Shaping a minibinder against the protein P40896

The site on this target, UniProt P40896, mixes greasy strand side chains with polar backbone and charged loop residues. A binder has to cover the hydrocarbon without leaving polar groups stranded, cut off from both water and partners. Every structure and outcome below is a computed picture of the interface, and none was measured in a laboratory.

Target sequence: MLMPKSVALLRIRYTLEAALARGFTTVRDCGGAEGFLKAEIRQGSLNGPRLITCGHAISQTGGHGDLRSGALPASAFDSCSCHFGQVGVVADGVPECYKAAREEFRRGADFIKIMGGGGVASPTDKISNKQFCDDEIKALVDVANSYHTYVTAHAYTAEAIQNCIKLGVKGIEHGNLLDERTAELMAELGCYLTPTLVTYKVMGSDQFSAFLGPENSRKNTEVLYKGIDAMKIAQKKKVKICFGSDLLGPLYGYQTQEFRIRGKVQTTQEILLSATVTPAEMNGLGDKLGQIKPGFIADLLMMKSNPLDDITILDEPESNILFVMKEGRIY

Starting minibinder, 80 residues: GDEVRIEIYIFPGVDPELAERLKEALKELRKEFGAELEVEIRVENGFIRLEVRIDSPEAERLREEILMLLFELIYELMEE

A model of the two together, with the target as the first chain:
């Protein structure tokens, strides 16, 4: 979908303000949030959540973050970069991976996001693909370690997940096809899983299924049906689970539905911890964010009803959030 | 009468020191409103439970004021 850049920028502002109003005081962005947004929020010029950013997601040529049509030469103008060019960059080989990761840190990234497997919405890959060679993944991990932070990877299949975490990747985004052995390994290595079930539910709905081409619609259907089972496996094997929604563009308004979907798999306490304590720990902020304790940053929600009794009230934020506080300021 | 009951759950990060400081601060609030306001605090597994009962002709108006005061009190206690 093409739109003028001025309209896209206005939608980003709306999206951030709405996320804060829905109670998300901190958001980790896995591609597309640039350093200027962080600066504008920090300065108070823009109301929005605290951003933890990777800058651009790093992909191999033809990988999930490479949104160019397969019919275009590698050097051609990529019309998909007009839609998603802010989301990803392409790096092939160890030296390019070093440079790409270092460039993201130079631009203000807090962590590195890579595409460790195929995706649903990209034109040139399959969900079953393993992406990057081992040396490339290790290079990306080495750079992140030198900056005292981490790599998280987009990956659906057990094979892609195991490959990433054995090479030192700390987090897995989505993980819809996770099996029990892989969950055991994640738990042993102290890795984090961020499931994002709502995006597949919404993209498969009658309202939005037309955004996918036939191949992407088939990919989406496969991951939709497997994701709940994978979360049950991860929960059973005590994998550290973070909250995420992975909603793009016009779908962002559905992000709170993730609470409702998780209510079918996790206890209310597990869901609340996945959106507070666990992600704060993942990002090295466990002594400053995610808990209501002296010395912690004052990010607070006051709810009309108790989400411990009924998690679905978080999917109705307009009716149930009385006050949102971020860094001591009420919004 | 005009009784309003408020149950407040504080989660996550149960801190016995926070619970004690909330008790102390809420004693001051009870002095201000007298017998029309009753407050009970319990530390339960994984959370702090506050129960506030307001018996006043102005109970609904006081509900919003008390919620905002509690929100600000928690903020102040976190800063310390």
């Amino acid at each position: 979908m093409l739109m003028p850049k001025s309209v896209a920028l206005l939608r980003i502002r709306y999206t951030l303000e709405a996320a804060l109003a829905r109670g998300f005081t901190t958001v980790r962005d896995c591609g597309g949030a640039e350093g200027f947004l962080k600066a504008e929020i920090r300065q108070g010029s823009l109301n929005g959540p605290r951003l933890i950013t990777c800058g651009h997601a790093i992909s191999q040529t033809g990988g999930h973050g490479d949104l160019r049509s397969g019919a275009l030469p590698a050097s051609a103008f990529d019309s998909c970069s007009c839609h998603f060019g802010q989301v990803g960059v392409v790096a092939d080989g160890v030296p390019e991976c070093y440079k790409a990761a270092r460039e993201e840190f130079r631009r203000g990234a807090d962590f590195i996001k890579i595409m460790g497997g195929g995706g649903v919405a990209s034109p040139t890959d399959k969900i079953s693909n393993k992406q990057f060679c081992d040396d490339e993944i290790k290079a990306l991990v080495d750079v992140a370690n030198s900056y005292h932070t981490y790599v998280t990877a987009h990956a659906y299949t057990a094979e892609a997940i195991q490959n990433c975490i054995k090479l030192g990747v700390k987090g897995i985004e989505h993980g819809n096809l996770l099996d029990e052995r892989t969950a055991e390994l994640m738990a042993e290595l102290g890795c984090y899983l961020t499931p994002t079930l709502v995006t597949y539910k919404v993209m498969g709905s009658d309202q939005f299924s037309a955004f996918l081409g036939p191949e992407n619609s088939r990919k989406n259907t496969e991951v939709l049906y497997k994701g709940i089972d994978a979360m049950k496996i991860a929960q059973k094997k005590k994998v550290k689970i973070c909250f995420g929604s992975d909603l793009l563009g016009p779908l962002y308004g559905y992000q709170t539905q993730e609470f409702r979907i998780r209510g079918k798999v996790q206890t209310t306490q597990e869901i609340l911890l996945s959106a507070t304590v666990t992600p704060a720990e993942m990002n090295g902020l466990g002594d400053k964010l995610g808990q209501i304790k002296p010395g912690f940053i004052a990010d607070l929600l006051m709810m009309k009803s108790n989400p411990l009794d009924d998690i679905t009230i978080l999917d109705e934020p307009e009716s149930n959030i009385l006050f949102v506080m971020k860094e001591g300021r009420i919004y | 009468g005009d009784e309003v009951r408020i149950e407040i759950y504080i989660f996550p990060g149960v801190d016995p020191e926070l619970a004690e400081r909330l008790k102390e601060a809420l004693k001051e609030l009870r002095k201000e409103f007298g017998a029309e306001l009753e407050v009970e605090i319990r530390v339960e597994n994984g959370f702090i439970r506050l129960e506030v009962r307001i018996d006043s002709p102005e109970a609904e108006r006081l509900r919003e004021e008390i919620l905002m005061l509690l929100f600000e009190l928690i903020y102040e206690l976190m800063e310390e």

The starting binder met the target mainly through its first strand, the following loop and its second helix. Each step made swaps in the best binder so far, called the parent.

The first step combined Y9D, M68W and M78W, and computed binding went down. Binder Tyr9 had rested against target Asn306 and Leu308, while on the second helix Met68 met target Phe323 and Met78 met target Ile292, Phe296, Ala298 and Leu300. The variant could not be placed reliably. Added charge or bulk may have been responsible, but no swap was isolated.

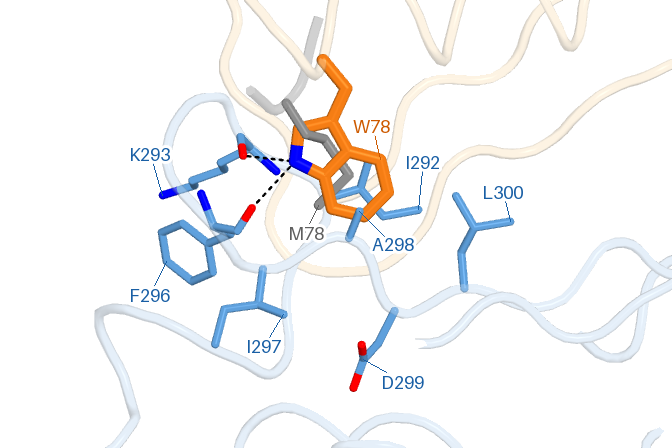
M78W near target Ile292, Phe296, Ala298 and Leu300, with the old side chain gray, the new one orange and target residues blue. Each close-up shows one of several predicted models, with close polar atoms joined by dashes; the discussion ignores those that don't recur across predictions.

D15V, F71V, M78L and E80F together were predicted to be damaging, and again no dependable arrangement emerged. Binder Phe71 had covered target Leu300, Met302, Phe323, Met325 and Ile330, a patch that valine probably could not span. However, Met78 changed too, as did the binder loop residues Asp15, beside target Pro294, and Glu80, which grazed target Gly295. The parent stayed.

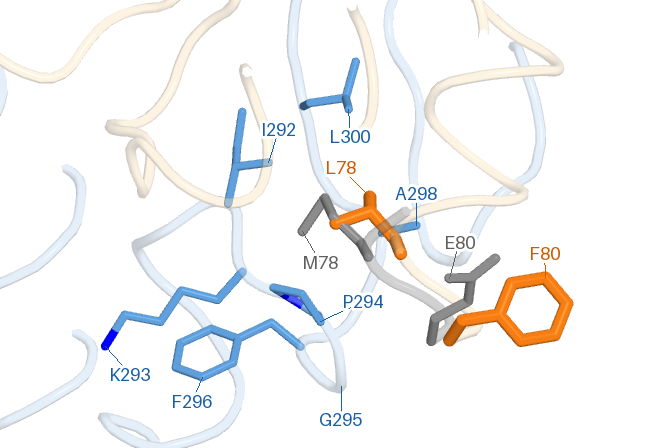
M78L and E80F with target Ile292, Gly295, Phe296 and Ala298.

With I8F, R30K, F47I and L70M, the modelled interaction got far stronger, and this variant became the parent. Binder Phe8 reached target Met302 and Leu322, where Ile8 had made no lasting contact. Binder Ile47 kept its predecessor's contact with target Leu308, while positions 30 and 70 had no steady partner. The first strand also seemed to settle differently. Binder Tyr9 gained a backbone hydrogen bond to target Met303, Ile10 shifted from target Ile292 to Met302, and the adjoining Pro12 lost its backbone bond to target Ile292. No single swap could be credited.

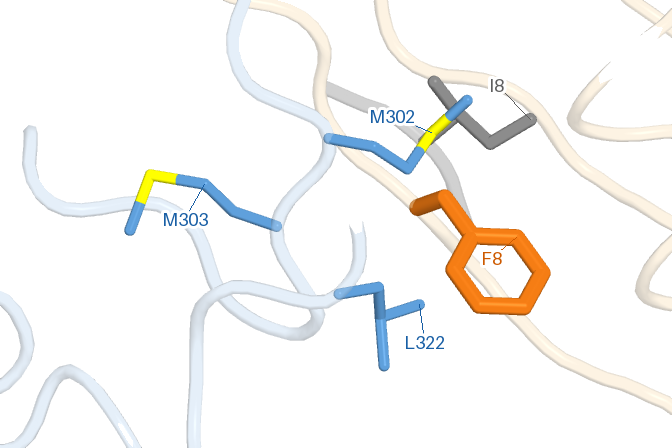
I8F with target Met302, Met303 and Leu322, the old binder overlaid on the new pose.

The reversal F8I, made alone, was predicted to be tolerated, and the parent was retained. Binder Ile8 now touched target Met302, though not Leu322. The aromatic ring was therefore apparently unnecessary for the previous gain.

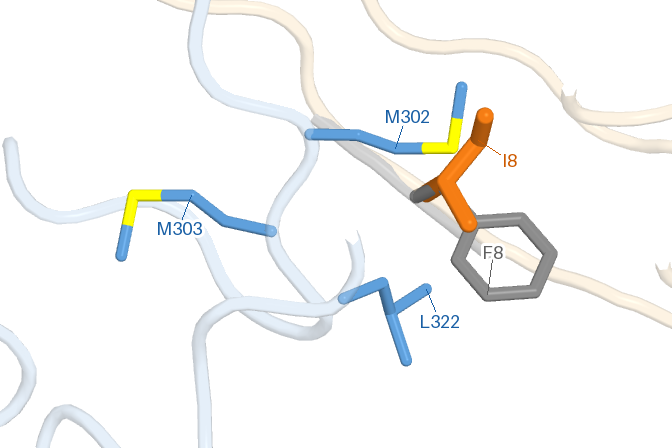
F8I beside target Met302, Met303 and Leu322.

Combining F8I, I10V and D15S left computed binding about level, so none was kept. Binder Ile8 again met target Met302, while the shorter Val10 lost that contact and only brushed its neighbors. Binder Ser15 gave up target Pro294 but preserved the contact with target Lys293 and the backbone bond to Ile292, a bond that needs no carboxylate.

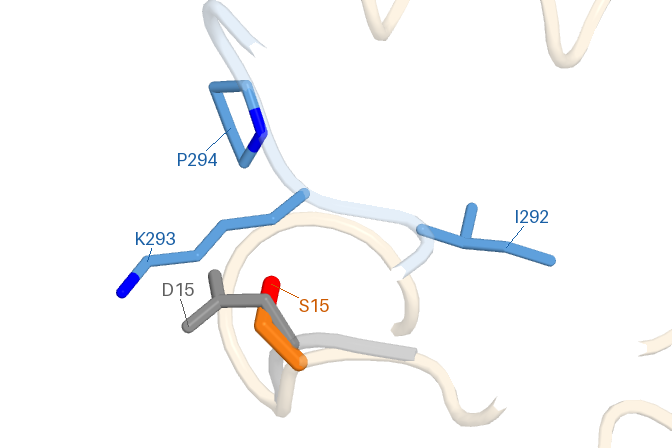
D15S beside target Ile292, Lys293 and Pro294.

Y9E was expected to reduce affinity sharply and was discarded. Binder Tyr9 had lain against target Ser305 and Asn306 while its backbone bonded to target Met303. With glutamate, the binder's position became uncertain. Glutamate offers the same backbone, so the likely cause was the missing ring or the new charge, a reading that also fits the earlier variant containing Y9D.

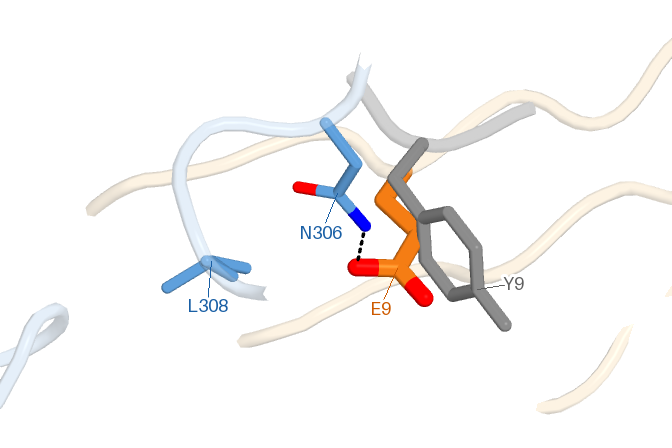
Y9E with target Asn306 and Leu308, the old binder superimposed on the new pose.

The next step, R5E, E7T and F8I, was predicted to boost binding slightly and supplied a new parent. Binder position 5 had no steady contact before or after, Thr7 only skimmed target Lys304, and Ile8 held on to target Met302. Binder Ile10 regained target Ile292. Since F8I alone had been neutral, the other swaps may have contributed, but their sparse contacts did not show how.

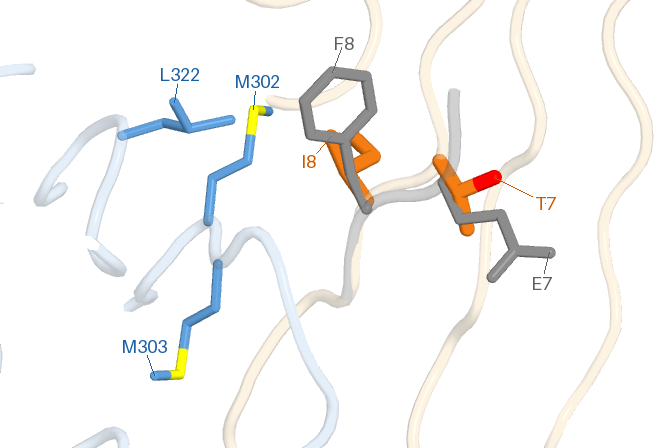
F8I and E7T near target Met302, Met303 and Leu322.

After G13D, the modelled interaction got far weaker, and the swap was dropped. Binder Gly13, in the loop after the first strand, had made a backbone hydrogen bond to target Ile292, and the variant had no trustworthy placement. Glycine permits tight turns and close approaches, so aspartate may have distorted the loop or crowded the target.

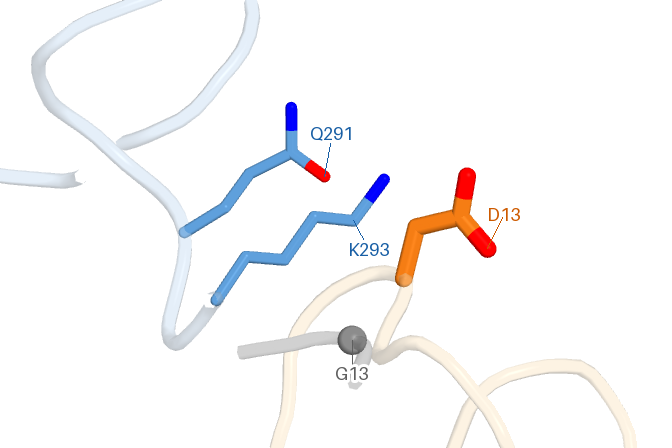
G13D with target Gln291 and Lys293, the old binder overlaid on the new pose.

M68K made little difference to computed binding and was not adopted here. Binder Lys68 leaned on target Phe323 and Ile330 just as methionine had. Lysine's long hydrocarbon stem can cover a greasy surface while its charged tip stays in water, which probably explains the tolerance.

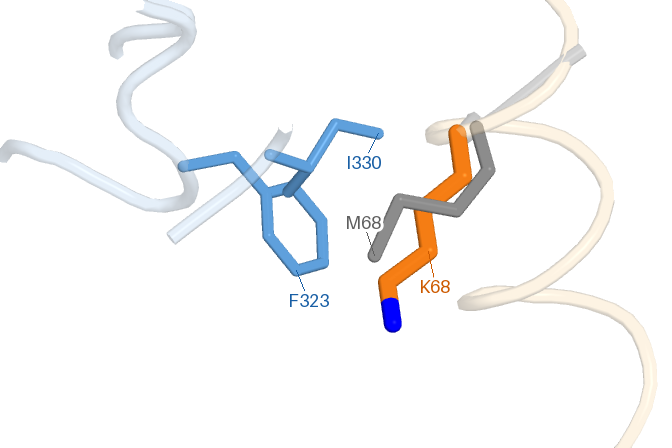
M68K beside target Phe323 and Ile330.

The charge reversal R42E was predicted to be tolerated, leaving the parent in place. Neither residue at this position on the binder's second strand made steady contact with the target, so its charge appeared to matter little.

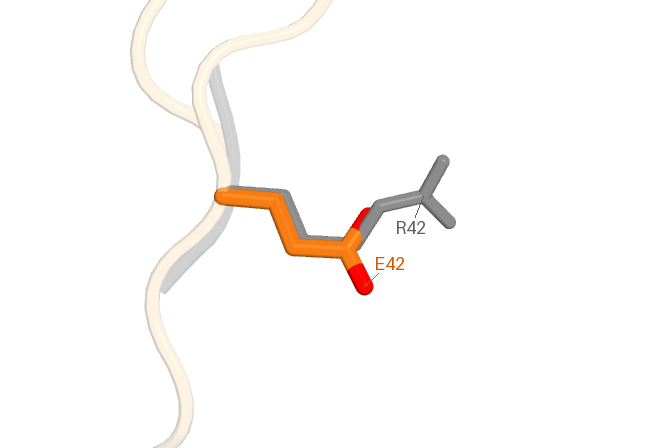
R42E, with no target residue near enough to be drawn.

Pairing D15S with E28R left expected affinity essentially unchanged, and the parent stood. Binder Ser15 again kept target Ile292 and Lys293 as partners and released Pro294, which binder Glu17 picked up. Position 28, on the binder's first helix, had no lasting contact in either form.

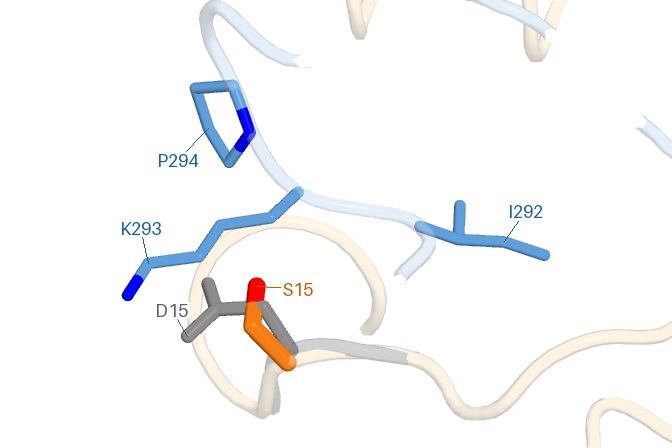
D15S with the target loop residues Ile292, Lys293 and Pro294.

D15S together with M68K was predicted to be slightly advantageous, and both were carried forward. Binder Ser15 retained the backbone bond to target Ile292 and the contact with Lys293, while binder Lys68 still lay against target Phe323 and Ile330. Each swap had previously appeared in neutral steps, and the contacts did not explain this small joint gain.

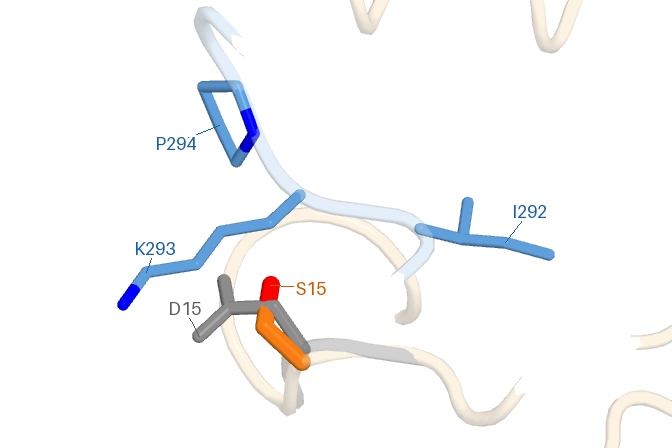
D15S alongside target Ile292, Lys293 and Pro294.

E72N, L77Q and M78E, all on the second helix, were predicted to diminish binding greatly and were rejected. Binder Glu72 and Leu77 had made only glancing contacts, whereas Met78 had nestled among target Ile292, Phe296 and Ala298, its backbone bonded to target Gly295. The variant's placement was unreliable. Putting a carboxylate in that nonpolar spot is a plausible cause, though the accompanying swaps could have contributed.

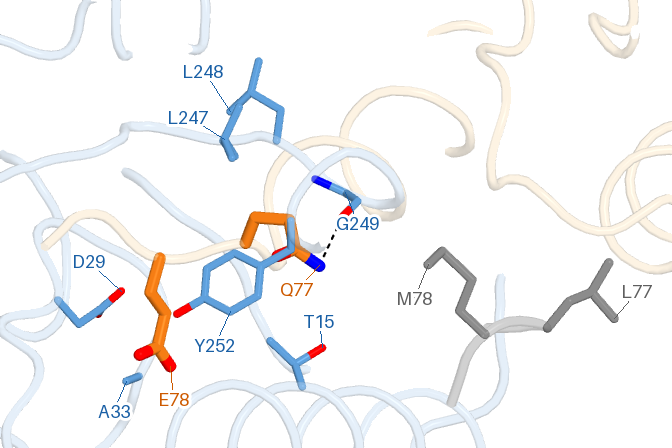
M78E and L77Q with target Thr15, Asp29, Leu247 and Tyr252, the old binder overlaid on the new pose.

With I47M and M78G, computed binding went down steeply, and the parent was kept. Binder Ile47 had touched target Leu308, and no convincing complex formed after the swaps. Glycine removes all of Met78's side-chain packing and tends to loosen helices, although an effect of I47M could not be excluded.

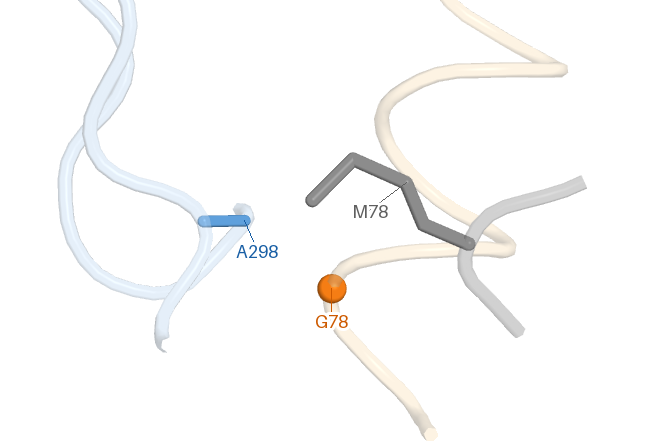
M78G near target Ala298, the old binder superimposed on the new pose.

The best design overall came from the step pairing D15S with M68K. It carried R5E, E7T, D15S, R30K, F47I, M68K and L70M, with position 8 back at isoleucine. Its interface was modelled with confidence, and its predicted binding was far stronger than that of the start.

Final sequence: GDEVEITIYIFPGVSPELAERLKEALKELKKEFGAELEVEIRVENGIIRLEVRIDSPEAERLREEILKLMFELIYELMEE

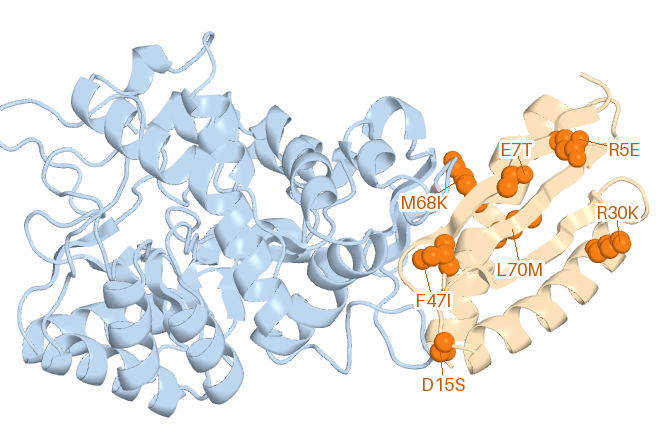
The whole final complex, with the target pale blue, the binder pale orange and side chains that differ from the start as orange spheres.

For this target, the predictions favor a binder strand and loop that satisfy the target's backbone, with Tyr9 bonding to target Met303, Phe11 to target Leu301, and Gly13 and Ser15 to target Ile292. Tyrosine at position 9 and glycine at 13 have the clearest support. Isoleucine suffices at binder positions 8 and 47, against target Met302 and Leu308 respectively, and position 15 accepts serine or aspartate.

On the binder's second helix, the predictions favor nonpolar coverage: Phe71 across the patch around target Leu300 and Phe323, Tyr75 against target Met325, a long methionine or lysine at position 68, and Met78 beside target Phe296. They argue against acidic residues at binder positions 9 and 13. More tentatively, because those swaps never came alone, they also argue against shrinking Phe71 or replacing Met78.